The target is a NIPSNAP domain-containing protein from Pseudomonas, and the chain used here may represent a single domain of it. Its binding site combines a helical surface with a neighbouring loop and strand.

Target sequence: MITCHVKYVIDPYQLAEFEAYSKAWIGIVQRLGGTHHGYFLPSEGASNIAYCLFSFSSLAEYERYRQAALSDPQSTALVASVVEKKFILSYERSFMRPLLS

Starting minibinder, 93 residues: GVTEKDVESMNQRELVITLYKLILELQKMIKDGASAGDVKKVNKVYKKALRLLKAMPNDGVIPPQMLEDAIEIFNVSEKAFDKAIKEIEAAEQ

Co-folded model of the target and the binder:
Amino acid sequence: MITCHVKYVIDPYQLAEFEAYSKAWIGIVQRLGGTHHGYFLPSEGASNIAYCLFSFSSLAEYERYRQAALSDPQSTALVASVVEKKFILSYERSFMRPLLS
Amino acid sequence: GVTEKDVESMNQRELVITLYKLILELQKMIKDGASAGDVKKVNKVYKKALRLLKAMPNDGVIPPQMLEDAIEIFNVSEKAFDKAIKEIEAAEQ
Repeated sequence: MITCHVKYVIDPYQLAEFEAYSKAWIGIVQRLGGTHHGYFLPSEGASNIAYCLFSFSSLAEYERYRQAALSDPQSTALVASVVEKKFILSYERSFMRPLLS
Repeated sequence: GVTEKDVESMNQRELVITLYKLILELQKMIKDGASAGDVKKVNKVYKKALRLLKAMPNDGVIPPQMLEDAIEIFNVSEKAFDKAIKEIEAAEQ
């Protein structure tokens, strides 16, 4: 089991755009074989930091997901919107070993 | 549409946006059964835009991770379009 952790630096004036992006990505990850654990949006504290977590059974399964996502028209349209509207200013992906029990 | 001449004057951000739009156009053309000749014309513009993007130094407008992820998408799509064109040509024989 491997968990992908993504930290986003977002534009706090474009939270609605980030929410729509995040909802669409939950669906894409699930369709492409992943388990999405959700997006975690600003509430108290920093207004411009968000996280998401999603998992695969192995790095090999993550790589299959990534190859499929790279050519997926819905994912392509979403990442194009980020470059056009700049609601995500940067992000960092990390791969983690989950400890769930 | 976007021509080879148009992409010669684009900055890094414009090339990235244009490459995404060309991917969506090429995917739609292939899905809709466009001829190999029509697909090749658009693919030629795509390949030129990608070469220009890769030759550019990063100007700092697009965060490095986003640019790396975009180029990965563009490389995967380039191979897919080359394969699709060959398959369409074979079917046209």

All structures and binding outcomes described here are computed predictions, not measurements.

Two binder helices cover the site. On helix 2, Val16, Ile17, Tyr20, Ile23 and Leu24 lie along the target's helical stretch from Thr76 to Glu84. Binder Arg13 and Gln27 flank this row with hydrogen bonds to the target backbone, and Lys21 forms a salt bridge with target Glu84. On helix 4, Gln65 and Met66 meet target Tyr91, Ile73 and Val76 cover target Leu70, and Asp69 and Glu72 pair with target arginines.

Each step makes one or more replacements in the parent sequence, meaning the best design up to that point.

## Step 1: L24N

For binding to the target, L24N is predicted to be neutral. Binder Leu24 rests against target Thr76 and Ala77, whereas the polar asparagine finds no lasting partner. The binder's Lys21 salt bridge and Gln27 hydrogen bond also disappear, so the contacts do not explain the tolerance. Leucine stays.

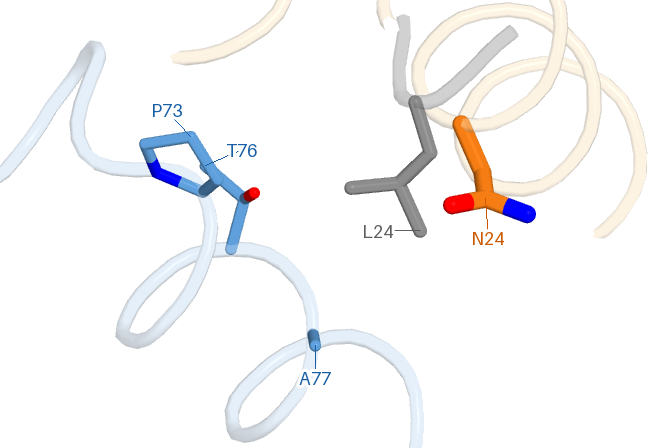
L24N beside target Pro73, Thr76 and Ala77, with the old side chain gray, the new one orange and target residues blue. These views use one predicted model apiece and draw its polar contacts as dashes; the text follows the consensus of the predictions, so the two can differ.

## Step 2: L24V/Q65K

When L24V/Q65K is introduced into the parent sequence, predicted binding declines sharply. The original residues touch target Thr76 and Ala77, and Tyr91, respectively, but the variant cannot be placed reliably on the target. Neither replacement can be singled out, and both are dropped.

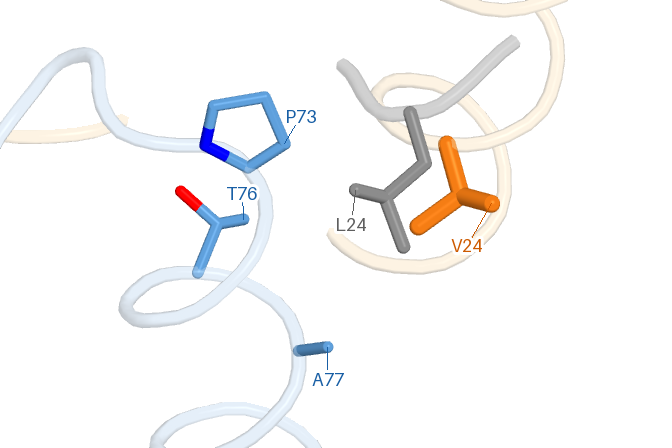
L24V with target Pro73, Thr76 and Ala77.

## Step 3: Y20L

Benchmarked against the parent sequence, the Y20L variant ranks far higher for predicted binding. Leucine contacts the same target residues as tyrosine: Thr76, Val79 and Ala80. The partners alone therefore do not explain the gain, although a compact aliphatic group may fit these small side chains better than a phenol ring. Y20L is carried forward.

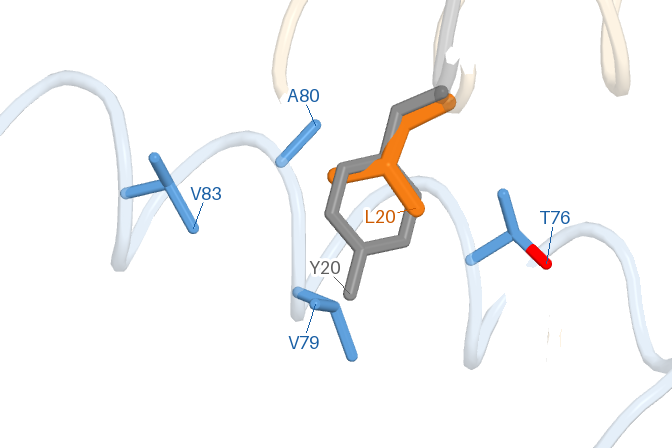
Y20L with target Thr76, Val79, Ala80 and Val83.

## Step 4: I17L/Q65E

I17L/Q65E appears beneficial to modelled binding. Binder Leu17 retains target Val83 and Glu84 and adds Ala80, although the Lys21 salt bridge lapses. Where binder Gln65 simply leans on target Tyr91, Glu65 also reaches Ser90 and makes backbone-mediated hydrogen bonds with Tyr91. These could secure the binder to the strand, but either replacement may be responsible. Both enter the parent sequence.

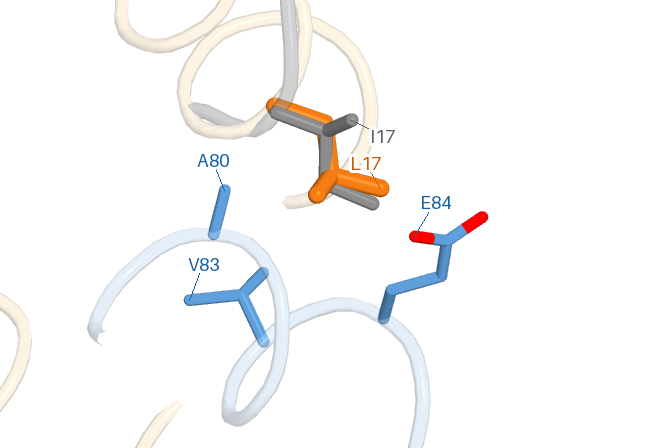
I17L with target Ala80, Val83 and Glu84.

## Step 5: I62R/P63Q

With I62R/P63Q, the binder is expected to hold the target much more loosely. In the binder loop, Ile62 only grazes target Val83 and Arg62 has no stable contact, while position 63 brushes target Leu89 either way. Nearby, binder Glu65 loses target Ser90 and a hydrogen bond to the Tyr91 backbone, suggesting that the loop helps position helix 4. The pair is discarded.

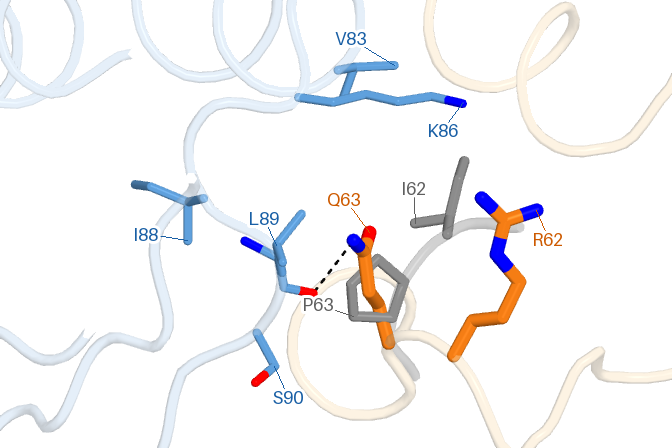
I62R/P63Q with target Val83, Lys86, Ile88, Leu89 and Ser90.

## Step 6: P63K/M66R

P63K/M66R seems to diminish predicted affinity greatly. In the parent sequence, Pro63 skims target Leu89 and Met66 sits against target Val82 and Tyr91. The variant yields no dependable binding geometry. A charge in this nonpolar patch is one plausible cause, and the loss of proline's rigidity is another. Neither replacement is kept.

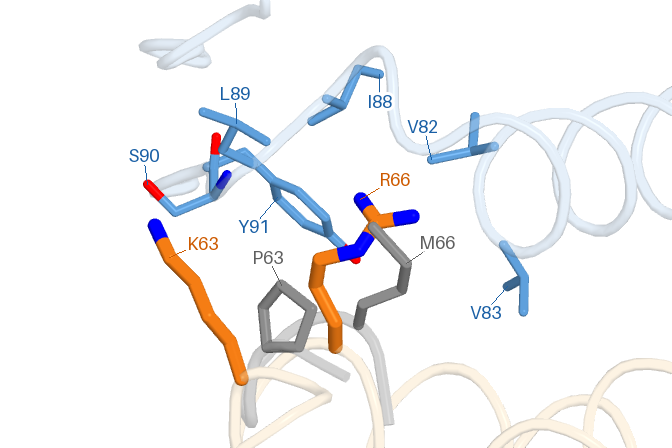
P63K/M66R laid onto the earlier design's pose, with target Val82, Ile88, Leu89 and Tyr91.

## Step 7: V16N/L17M

For binding to the target, V16N/L17M is predicted to be detrimental. Binder Met17 preserves leucine's partners, but Asn16 keeps only a trace of valine's contact with target Val83. An amide probably suits that hydrocarbon surface poorly, although contacts also shift at binder Leu20, Glu65 and Met66. The parent sequence stands.

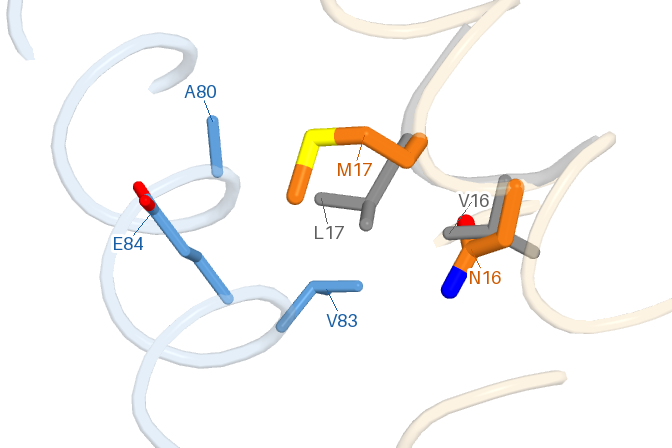
V16N/L17M with target Ala80, Val83 and Glu84.

## Step 8: L24Y

When L24Y is introduced, computed binding falls steeply. Binder Leu24 now fits against target Pro73, Thr76 and Ala77, none of which tyrosine holds. Binder Leu20 and Ile23 also leave target Thr76, and Gln27 loses its hydrogen bond. The bulky ring may push this end of helix 2 away, and it is not retained.

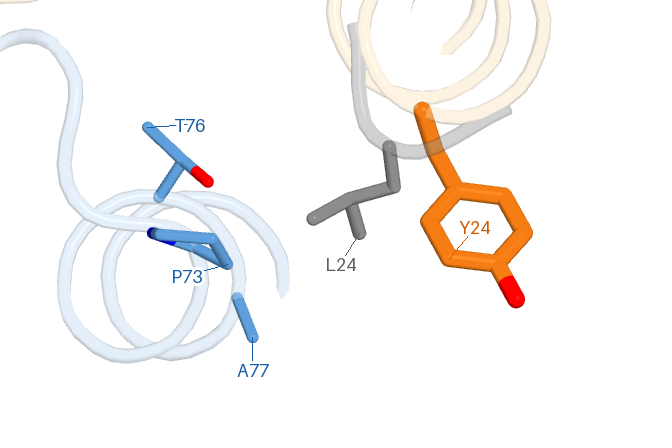
L24Y with target Pro73, Thr76 and Ala77.

## Step 9: L20K/M66L

Against the parent sequence, L20K/M66L ranks far lower for predicted binding. Binder Leu66 keeps methionine's partners and adds target Val79 and a hydrogen bond to Tyr91. Binder Lys20, however, loses target Val79, and its neighbours Ile23 and Leu24 lose target Thr76. This points to the charged lysine without isolating its effect. Both replacements are set aside.

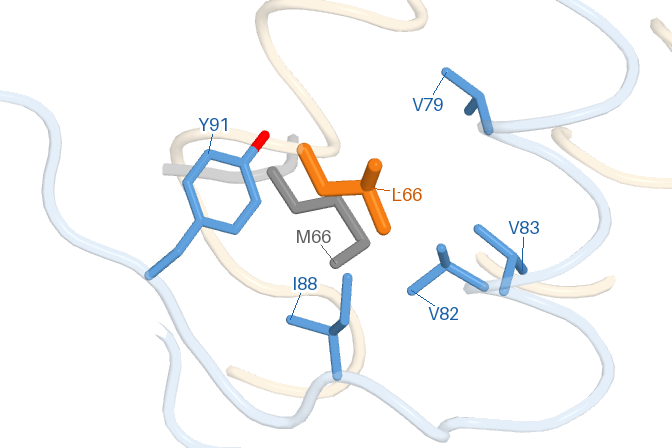
M66L with target Val79, Val82, Val83, Ile88 and Tyr91.

## Step 10: I62L/F74I

I62L/F74I appears favorable to computed binding. Before and after, binder position 62 scarcely reaches target Val83 and position 74 has no persistent target contact. Elsewhere, binder Lys21 regains its salt bridge, Pro63 settles on target Leu89 and Met66 gains target Val83, while binder Leu17 and Val76 lose some packing. The benefit may be indirect, arising from adjustments within the binder. Both replacements are carried forward.

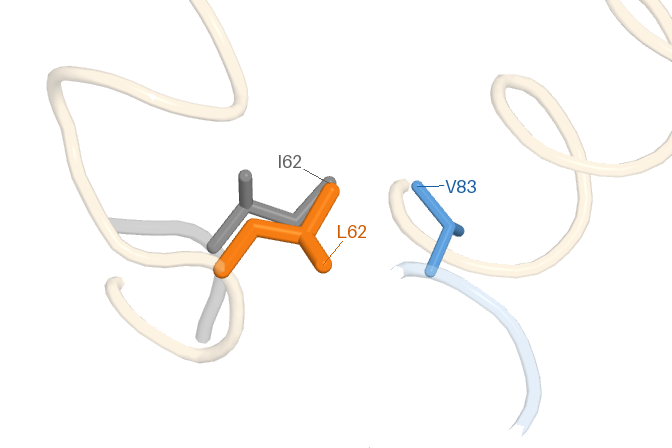
I62L with target Val83.

## Step 11: R13Y/E72D

With R13Y/E72D, the binder is expected to hold the target much as the parent sequence does. Binder Tyr13 removes a positive charge near target Lys86 and keeps the hydrogen bond to the Val83 backbone, but forfeits the one to Glu84. These effects may cancel. Binder Asp72, though shorter than glutamate, preserves the salt bridge to target Arg66. The pair is not adopted.

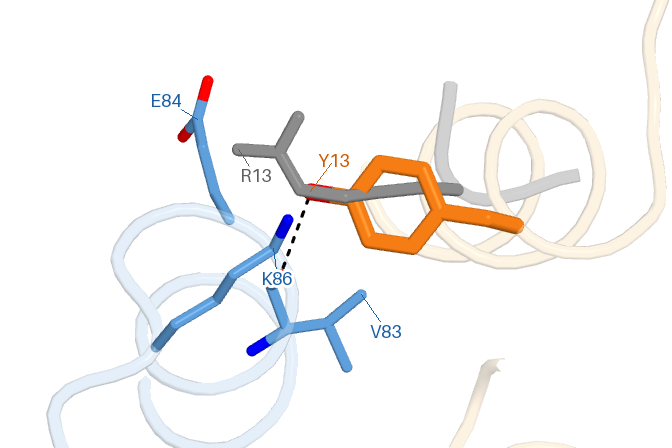
R13Y with target Val83, Glu84 and Lys86.

## Step 12: I73R/K83E

I73R/K83E seems to leave predicted affinity intact. Binder Ile73 lies against target Leu70 and Val79. Arginine gives up Val79 but hydrogen-bonds to target Ser75, Thr76 and the backbone of Ala69 and Leu70. Binder position 83 stays out of steady contact. The cost of stripping water from arginine, or packing lost at binder Pro63 and Met66, may offset the new bonds. The parent sequence is unchanged.

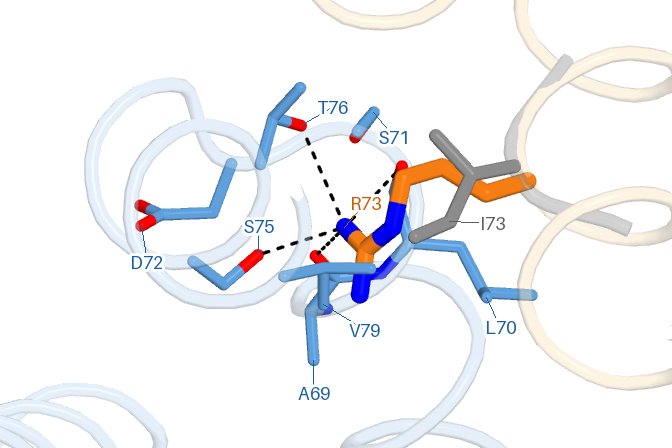
I73R with target Ala69, Leu70, Ser75, Thr76 and Val79.

## Step 13: R13L/L20H

For binding to the target, R13L/L20H is predicted to be highly detrimental. Leucine cannot reproduce the side-chain hydrogen bonds from binder Arg13 to target Val83 and Glu84, and histidine brings a polar ring to the position facing target Val79 and Ala80. Either could matter, but no trustworthy complex emerges to inspect. Both are dropped.

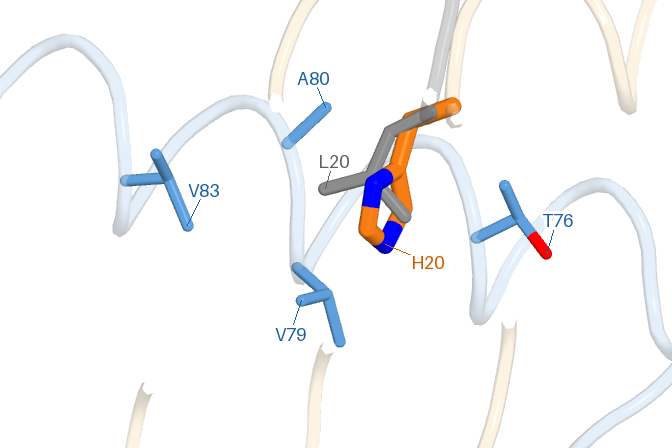
L20H with target Thr76, Val79, Ala80 and Val83.

## Step 14: I23L/M66D

When I23L/M66D is introduced, modelled binding declines severely. Binder Leu23 still meets target Thr76. Met66, however, nestles among target Val82, Val83, Ile88 and Tyr91, whereas Asp66 only grazes Val82 and Ile88. Binder Glu65 also loses its hydrogen bonds to target Tyr91. A short, charged group in a hydrophobic patch is the likelier cause, and neither replacement survives.

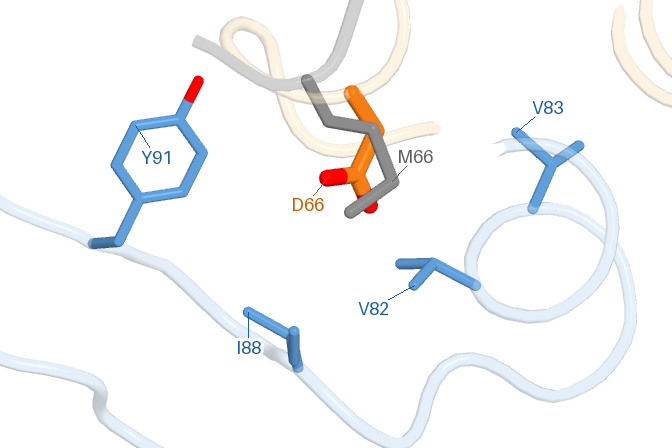
M66D with target Val82, Val83, Ile88 and Tyr91.

## Step 15: I23Y/Q27M

Compared with the parent sequence, I23Y/Q27M ranks far lower for predicted binding. Binder Met27 loses glutamine's hydrogen bond to the target Ser71 backbone and merely brushes Pro73. Yet binder Tyr23 takes over that bond and keeps isoleucine's contact with target Thr76, so the size of the decline is unexplained. The pair is discarded.

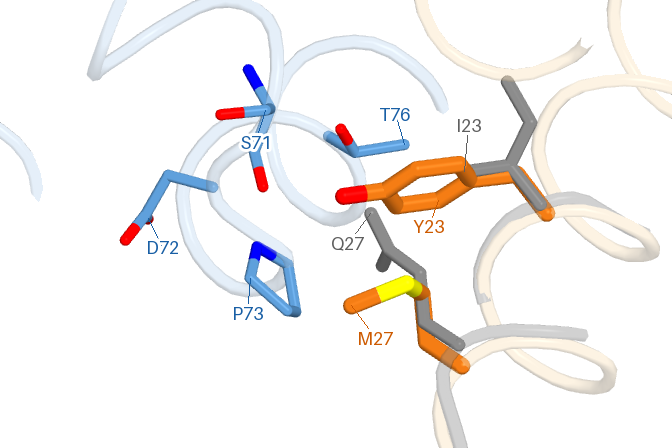
I23Y/Q27M with target Ser71, Asp72, Pro73 and Thr76.

## Step 16: L24K

L24K appears strongly detrimental to computed binding. Lysine gives up leucine's hold on target Pro73, Thr76 and Ala77, and binder Leu20, Lys21 and Gln27 lose contacts too. Since asparagine is tolerated in the starting design, length or charge may matter more than lost packing, though the parent sequences differ. Leucine remains.

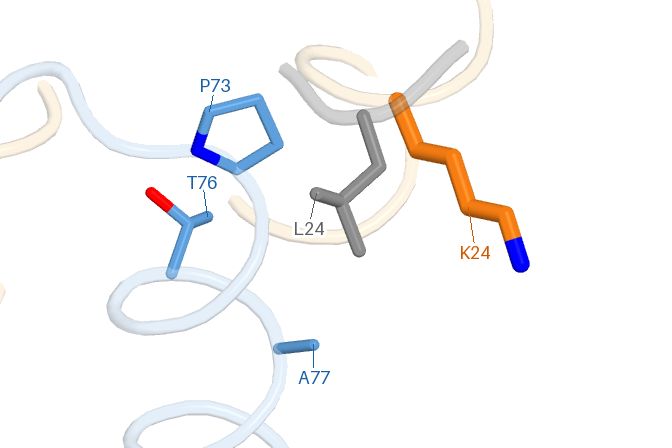
L24K with target Pro73, Thr76 and Ala77.

## Step 17: V16N/L24Y

With V16N/L24Y, the binder is expected to grip the target far more weakly. Binder Asn16 again draws back from target Val83, and Tyr24 loses all of leucine's partners. Losses at binder Leu20 and Gln27 echo step 8, suggesting that tyrosine alone could account for the result. Neither replacement is kept.

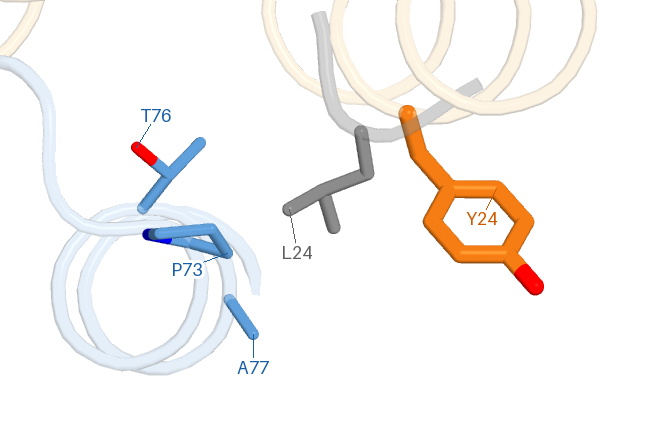
L24Y beside target Pro73, Thr76 and Ala77.

## Step 18: L17I/S77N

L17I/S77N seems to leave predicted affinity about the same. Binder Ile17 trades target Ala80 for Val83 while keeping Glu84. Binder Asn77 hydrogen-bonds to the target Leu70 backbone, where the shorter serine has no stable contact, but binder Pro63 loses target Leu89. These exchanges may balance, and the parent sequence stands.

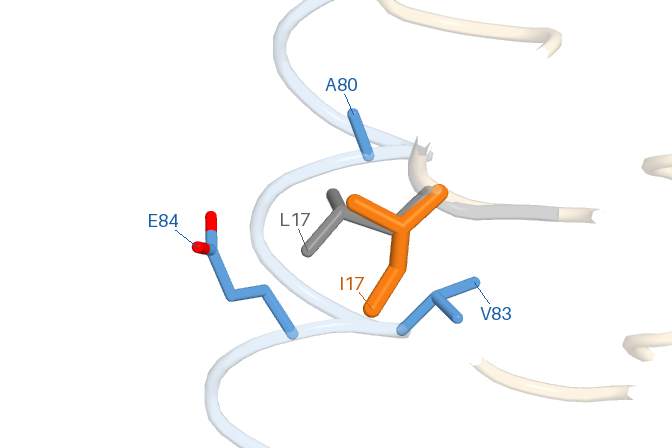
L17I with target Ala80, Val83 and Glu84.

## What the target asks of a binder

The best design carries I17L/Y20L/I62L/Q65E/F74I. It ranks far above the start in predicted binding, with a confidently modelled interface.

Final sequence: GVTEKDVESMNQRELVLTLLKLILELQKMIKDGASAGDVKKVNKVYKKALRLLKAMPNDGVLPPEMLEDAIEIINVSEKAFDKAIKEIEAAEQ

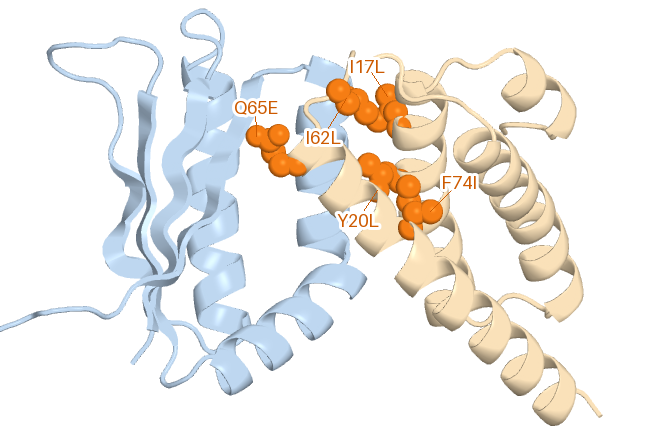
The final complex, with the target pale blue, the binder pale orange and side chains that differ from the start as orange spheres.

The predictions favor an aliphatic row at binder positions 16, 17, 20, 23 and 24, facing the target from Pro73 to Glu84. Leucine at 20 is the only gain traced to a single replacement. At 24, leucine does much better than tyrosine or lysine. A second hydrophobic anchor, binder Met66, occupies the patch formed by target Val82, Val83, Ile88 and Tyr91, and the Leu62/Ile74 pair seems to help indirectly.

Polar groups border these patches in the favored design. Binder Arg13, Gln27 and Glu65 hydrogen-bond to the target backbone, Lys21 pairs with target Glu84, and the acidic Asp69 and Glu72 meet target Arg66, with Asp69 also reaching Arg93. Positions 13, 17, 72, 73 and 77 admit alternatives, although variants with extra hydrogen bonds from 73 or 77 bring no net predicted gain.

On the less direct evidence of paired replacements, the predictions disfavor charge at binder position 66, polar or charged groups at 16 and 20, and polar replacements in the loop at 62 and 63. They favor moderately sized nonpolar side chains at the centre of the interface, with charges and hydrogen bonds around its rim.